# Antibody substitutions against an EVE domain protein

The target was an EVE domain-containing protein from Alphaproteobacteria. The site was a largely hydrophobic patch of beta strands, bordered by loops carrying aromatic and charged side chains.

Target sequence: MSSAPRAWAGASTSSKSWAQPDGSTYWDGVRNYQAANNMKKMKKGEKAFLYHSVTEKQIVGVMEVTREYYPDHTDASGRFGMVDVKPLAPVTRFVTLAQIKTESKLEDLALVRQSRLSVLPIAATHWKILCKMAGMKT

Starting antibody Fv: VH: QVQLVQSGAEVKKPGASVKVSCKAFGYTFTSFLIHWVRQAPGQGLEWVGWIFASNGLTNYAQKFQGRVTMTRDTSISTAYMELSRLRSDDTAVYYCARPGLFGRYLDIWGQGTMVTVSS VL: DIQMTQSPSSVSASVGDRVTIACRASESISNNLNWYQQRPGKAPQLLIYAASNLQSGVPSRFSGSGSGTDFTLTINSLQPEDFATYYCQQGMSLRLTFGGGTKLEIK

Predicted starting complex, target first:
Amino acid sequence: MSSAPRAWAGASTSSKSWAQPDGSTYWDGVRNYQAANNMKKMKKGEKAFLYHSVTEKQIVGVMEVTREYYPDHTDASGRFGMVDVKPLAPVTRFVTLAQIKTESKLEDLALVRQSRLSVLPIAATHWKILCKMAGMKT
Amino acid sequence: QVQLVQSGAEVKKPGASVKVSCKAFGYTFTSFLIHWVRQAPGQGLEWVGWIFASNGLTNYAQKFQGRVTMTRDTSISTAYMELSRLRSDDTAVYYCARPGLFGRYLDIWGQGTMVTVSS
Amino acid sequence: DIQMTQSPSSVSASVGDRVTIACRASESISNNLNWYQQRPGKAPQLLIYAASNLQSGVPSRFSGSGSGTDFTLTINSLQPEDFATYYCQQGMSLRLTFGGGTKLEIK
């Protein structure tokens, strides 16, 4: 087993600004305590699938965590944080939510059972299956 | 504001190589793919390949494998496509195009570079 | 690779007509089908993405439909500026492929 989750999933739109010199951006807007607790566990260098929600409902790429959990400047309440990420790789083939739902080995995946707005850990076995579906190396 | 500007037209003889440049403006170059698409006179659009500007990873259409090389120079936000062992049927306009972040719809296109291969 | 078949290859039509253009994928691409318009001497321009979403600035007379393998572009009430060539393109795979094109000509 991994010493920590190596893979995550999170929903976002493709319109995020990538203004920092290293291509990083902050992953803001998390307002669910479960999702925030998941973010607190992310370590620099860990990978996350990027899931395009709403219209597309599909995994489109892999991101790398570049800055660990810190206060979310867009949260007026001061209760929630964010991480920074950068694009690491596109997927060779999109993996749609519909495809994920038909894969029996992924039936317990939280992405299937919960809102696409959450930040989720991805077990090593699920990560391998998703990568194979995406035409990628693990 | 966001735009791709390509190098000028080229005339080449069969057997030569051509290298087309595509300079990006108005966005973080290293965060996006660049696709290359060509169009022979009077013909349809044909995908050549892509490069990921961040790390230089590439993927080429099978018919160009072994003849095309895509590179980039991140210090000047420029992508390149080099096609070798040119034939007359390589005569085409070559476009670079950028999708959204990991998107697959090409919303930003360069102006095109005419490459003429005359025997 | 995913093959895209586009029909018809050309259409002759009058201003005010309704035109439909079909595109078929060799395997399911979900809604990952995009449409481009190309005017003579110009680069292609994105018209519709994800089967049915109009790109910003595209007139509402354009619409797209379909999912899986069969897709349609519809132009209601043709205008003079709509006489161009139209291409579908699948984005399910990062190895993009285009339909053969449909040239829309004035009758």

All structures and binding outcomes here were predicted from modeled interfaces, not measured. H: and L: mark the antibody's heavy and light chains, and target residues have no prefix. Numbering runs sequentially along each chain, without an antibody scheme.

At the start, H:Phe102 in CDR-H3 lay against the strand patch, including Leu50, Val60 and Pro87, while the light chain gripped the loop from Thr92 to Phe94. Each variant was compared with the parent sequence, meaning the best design up to that point.

## L:Asn32Leu and L:Ser93His

The first variant paired L:Asn32Leu in CDR-L1 with L:Ser93His in CDR-L3, and predicted affinity fell sharply. L:Asn32 had hydrogen-bonded to Gln58 and rested against Phe94, whereas L:Ser93 had only grazed Thr92 and Arg93. Leucine cannot make that side-chain bond, which may have mattered. However, the variant could not be placed reliably on the target, and neither substitution was tested alone.

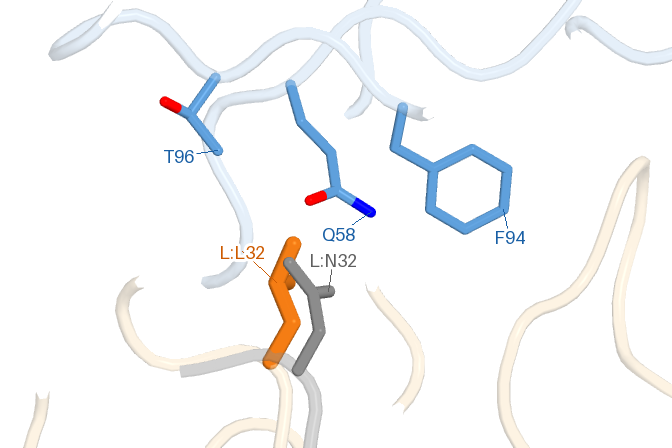
L:Asn32Leu beside Gln58, Phe94 and Thr96, with the old side chain gray, the new one orange and target residues blue. The close-ups each come from a single predicted structure, whose polar contacts are dashed; the text counts only contacts that most of the models share.

## H:Gly103Arg

With H:Gly103Arg in CDR-H3, predicted affinity rose. Glycine had made no lasting contact, but arginine formed a salt bridge with Glu56 and lay against His52, hydrogen-bonding to it. Its length and positive charge probably suited this polar edge of the site. The variant became the parent sequence.

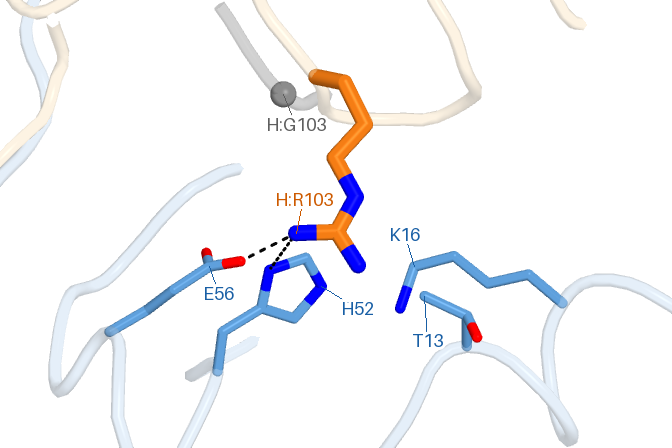
H:Gly103Arg with target residues Thr13, Lys16, His52 and Glu56.

## H:Ser31Val and H:Phe102Ile

Combining H:Ser31Val in CDR-H1 with H:Phe102Ile had a strongly negative predicted effect. Both serine and valine merely skimmed the target. Isoleucine, though, traded the ring's broad contact with the strands for packing against His52, and the bond between H:Arg103 and His52 disappeared. Losing the ring was the likelier cause, although the pairing left that unproven.

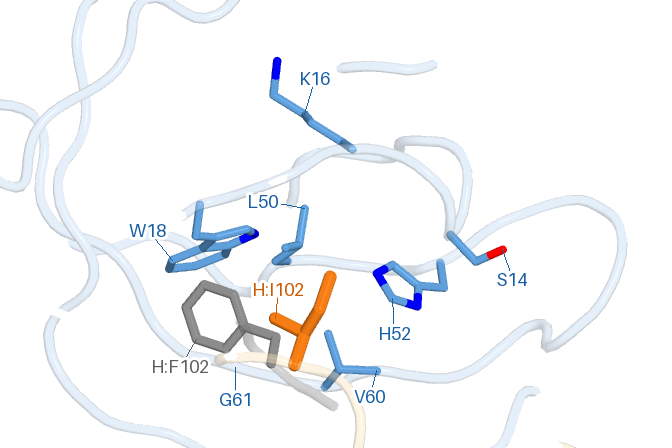
H:Phe102Ile among target residues including Trp18, Leu50, His52 and Val60.

## H:Ser31Arg and H:Phe102Tyr

When H:Ser31Arg accompanied H:Phe102Tyr, predicted affinity fell. Arginine stayed at the fringe of the interface. Tyrosine kept the contacts with Leu50, Val60, Gly61 and Pro87 but lost Met63 and Pro90. Its hydroxyl may have been awkward in such nonpolar surroundings, though the arginine could also have contributed.

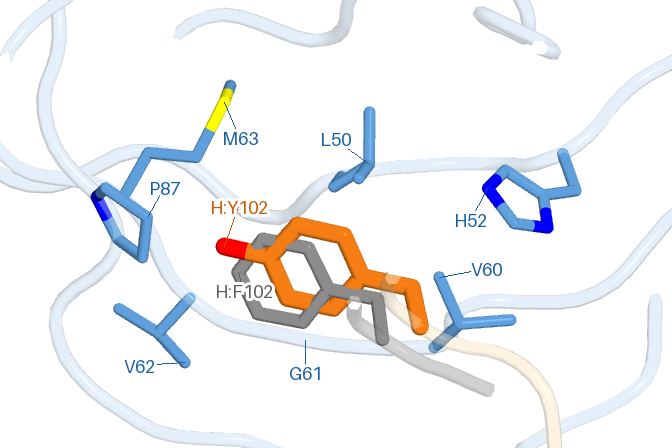
H:Phe102Tyr with target residues including Leu50, Val60, Met63 and Pro87.

## H:Thr28Asn

H:Thr28Asn in CDR-H1 left predicted affinity essentially unchanged. Both small polar residues only brushed the target around Gln20 and Gly23, so there was apparently little to gain or lose. The parent sequence kept threonine.

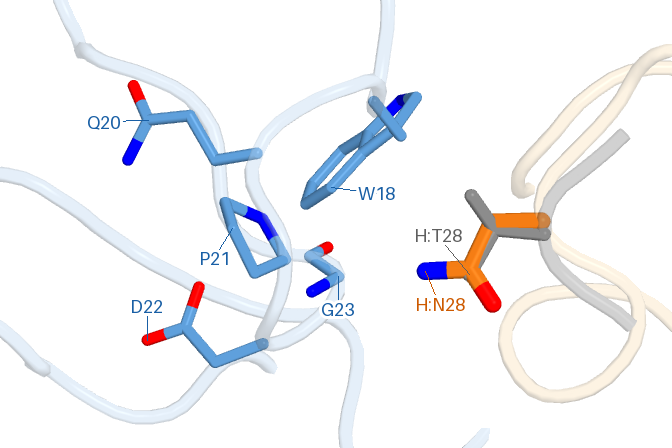
H:Thr28Asn near Trp18 and the target stretch from Gln20 to Gly23.

## H:Pro99Ala

For H:Pro99Ala, at the base of CDR-H3, the predicted effect was positive. Neither residue touched the target consistently, but contacts shifted elsewhere. H:Ser31 met Ala19, H:Trp50 met Pro90, and H:Asn55 hydrogen-bonded to the Leu88 backbone. Meanwhile, H:Phe102 lost Met63 and H:Arg103 lost its bond to His52.

Proline restricts the backbone, so replacing it may have let the heavy chain settle more comfortably. The substitution was carried forward.

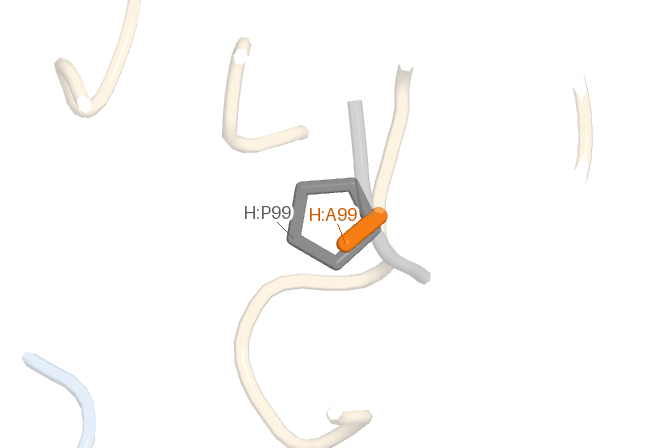
H:Pro99Ala, with no target residue near enough to be drawn.

## L:Leu94Ile

L:Leu94Ile in CDR-L3 had a roughly neutral predicted effect. Isoleucine preserved the packing against Pro90 and Thr92 and the backbone hydrogen bond with Thr92, as might be expected of so similar a residue. Contacts gained and lost elsewhere seemed to balance, and the substitution was not kept.

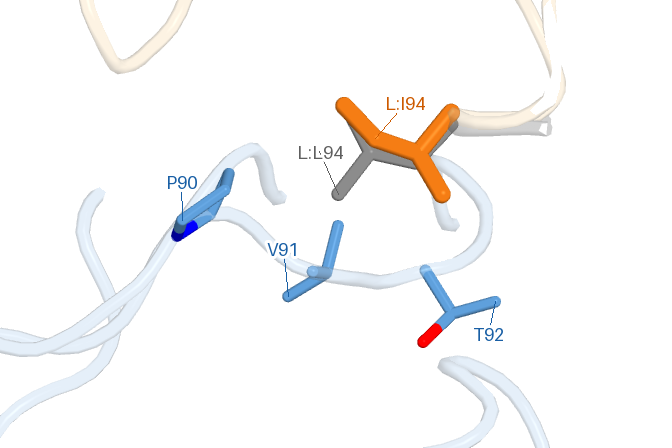
L:Leu94Ile beside target residues Pro90, Val91 and Thr92.

## H:Phe102Leu

Introduced alone, H:Phe102Leu made predicted affinity fall steeply. In the parent sequence, the ring had spanned Trp18, Leu50, Val60, Gly61, Pro87 and Pro90, but leucine retained only Val60. Hydrophobicity alone appeared insufficient without the reach and flat face of an aromatic ring.

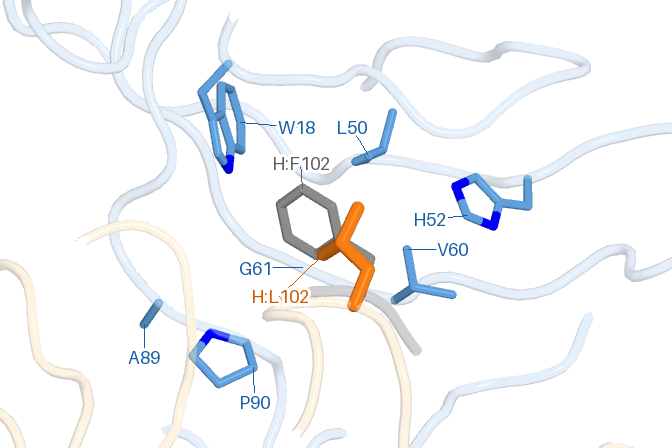
H:Phe102Leu amid target residues including Trp18, Leu50, Val60 and Pro90.

## L:Gly91Trp

The predicted effect of L:Gly91Trp in CDR-L3 was strongly negative. Like glycine, tryptophan made only glancing contact with Phe94, while the heavy chain lost the contacts gained with H:Pro99Ala. The bulky side chain may have crowded the antibody's own loops and displaced them.

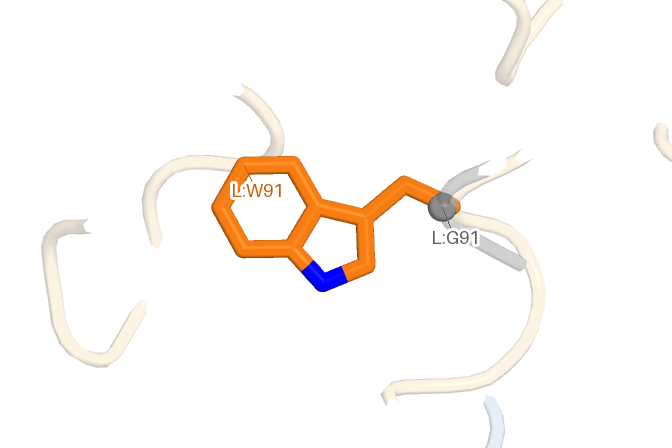
L:Gly91Trp, with no target residue within drawing distance.

## H:Phe102Asn

After H:Phe102Asn, predicted affinity fell far below that of the parent sequence. Asparagine packed only against His52 and Val60, and the hydrogen bonds from H:Asn55 and H:Arg103 to the Leu88 and Ser14 backbones were lost. A short polar amide was probably a poor match for the broad hydrophobic patch.

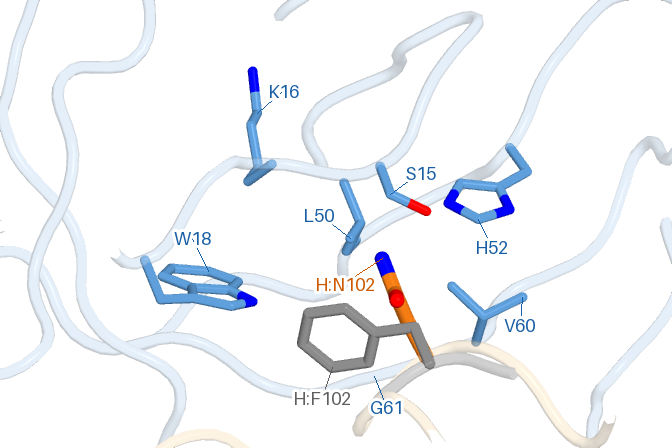
H:Phe102Asn with target residues including Trp18, Leu50, His52 and Val60.

## H:Phe102Ser

H:Phe102Ser produced a large fall in predicted affinity. Of the ring's partners, serine kept just Val60, and H:Asn55 again lost its bond to Leu88. Leaving the patch mostly uncovered seemed to loosen the surrounding interface too.

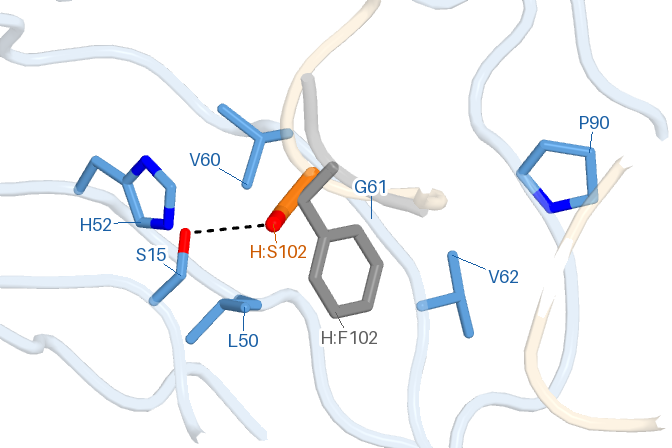
H:Phe102Ser near target residues including Leu50, His52, Val60 and Pro90.

## H:Phe102Val and L:Gly91Ala

Together, H:Phe102Val and L:Gly91Ala had a strongly negative predicted effect. Valine reached only Val60, and alanine hardly engaged Phe94. H:Arg104 gained a bond to the Thr92 backbone, but other heavy-chain contacts vanished. The earlier variants suggested that the missing ring could account for the result, leaving alanine's own effect unknown.

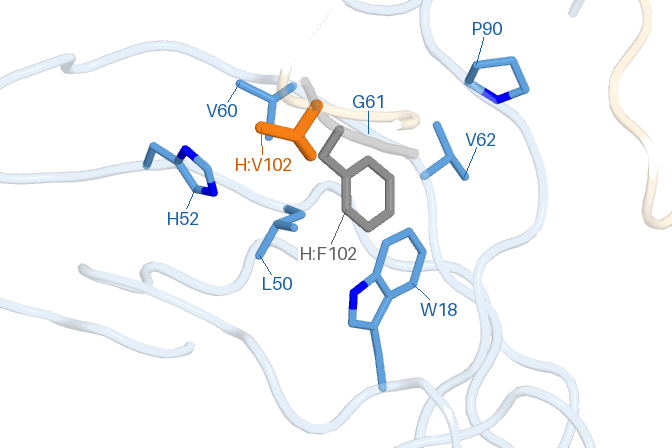
H:Phe102Val among target residues including Trp18, Leu50, Val60 and Pro90.

## H:Leu101Val and L:Leu94Gly

With H:Leu101Val in CDR-H3 and L:Leu94Gly in CDR-L3, predicted affinity rose. Valine stayed against Pro87 and exchanged Ala89 and Pro90 for Trp18. Glycine gave up leucine's packing but kept the hydrogen bond with Thr92, which needed only backbone atoms.

Elsewhere, H:Ser31 left Ala19 and bonded to the Trp18 backbone, H:Phe52 met Pro87, and H:Leu57 met Ala89, while H:Arg103 released Ser14. Less bulk may have allowed a better overall fit, but neither substitution could be credited separately. Both entered the parent sequence.

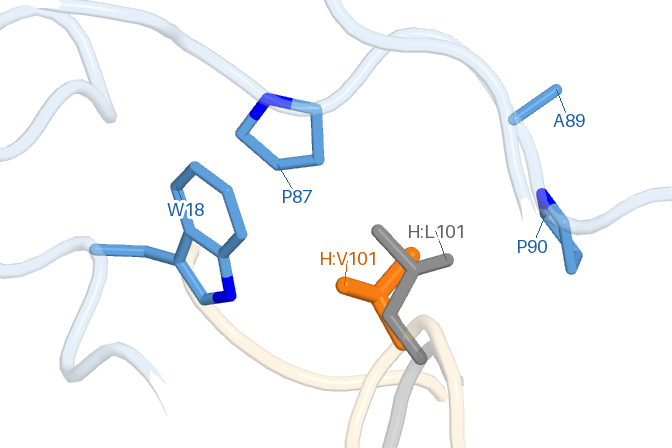
H:Leu101Val with target residues Trp18, Pro87, Ala89 and Pro90.

## H:Leu57His and L:Gly91Phe

Pairing H:Leu57His in CDR-H2 with L:Gly91Phe sent predicted affinity sharply down. Histidine lost leucine's contact with Ala89. The new phenylalanine did rest against Phe94, but amid other shifts, H:Asn55 lost Leu88, H:Val101 lost Trp18 and H:Phe102 lost Pro90. Crowding like that suspected for L:Gly91Trp was plausible, although either substitution could have been responsible.

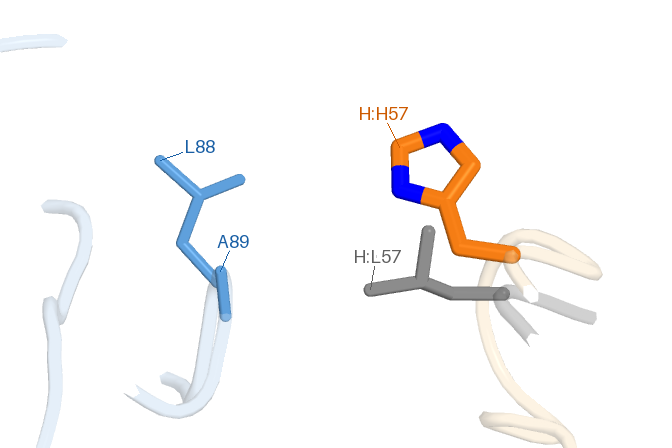
H:Leu57His beside target residues Leu88 and Ala89.

## H:Arg104Asn

With H:Arg104Asn in CDR-H3, predicted affinity held about steady. Asparagine remained against Phe94 but lacked arginine's hydrogen bond to the Val91 backbone. A new bond from L:Ser93 to the Thr92 backbone may have compensated. The parent sequence retained arginine.

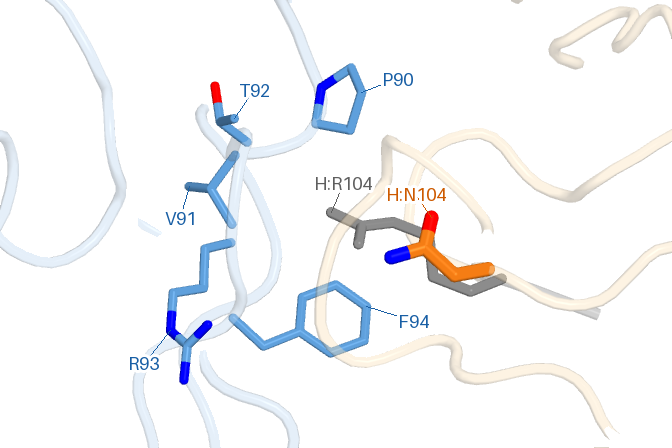
H:Arg104Asn alongside the target stretch from Pro90 to Phe94.

## The resulting design

The best design carried H:Pro99Ala, H:Leu101Val, H:Gly103Arg and L:Leu94Gly. Its predicted affinity was far above that of the starting antibody, and its interface was modeled with confidence.

Final sequence: VH: QVQLVQSGAEVKKPGASVKVSCKAFGYTFTSFLIHWVRQAPGQGLEWVGWIFASNGLTNYAQKFQGRVTMTRDTSISTAYMELSRLRSDDTAVYYCARAGVFRRYLDIWGQGTMVTVSS VL: DIQMTQSPSSVSASVGDRVTIACRASESISNNLNWYQQRPGKAPQLLIYAASNLQSGVPSRFSGSGSGTDFTLTINSLQPEDFATYYCQQGMSGRLTFGGGTKLEIK

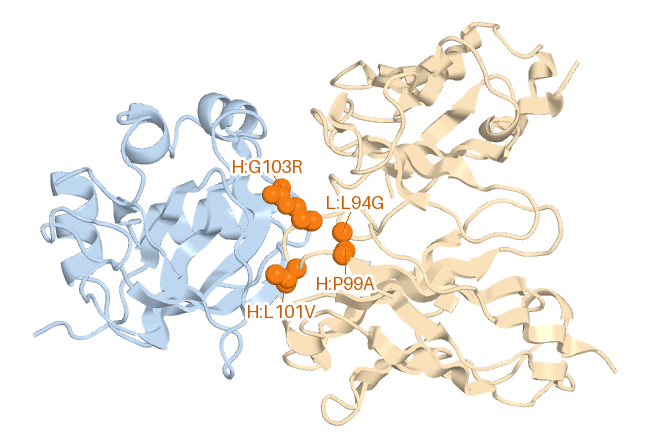
The whole final complex, with the target pale blue, the antibody pale orange and side chains that differ from the start as orange spheres.

## What this target wants from a binder

Above all, the predictions favored an aromatic anchor, H:Phe102, spread across Trp18 and the hydrophobic strands. Beside it, they favored the long, positively charged H:Arg103, reaching His52 and Glu56. In the best model, H:Trp50, H:Phe52, H:Leu57 and H:Val101 added nonpolar packing along Pro87 to Pro90, and H:Asn55 bonded to the Leu88 backbone.

The light chain supplied a polar grip, with L:Glu27 on Arg93, L:Asn32 on Gln58, and backbone bonds from L:Met92 and L:Gly94 to Phe94 and Thr92. The predictions also preferred small residues at H:99 and L:91, and tolerated asparagine at H:28 and H:104. They argued against replacing the anchor with a smaller aliphatic or polar residue, against bulk at L:91 and, less certainly, against removing L:Asn32 or H:Leu57.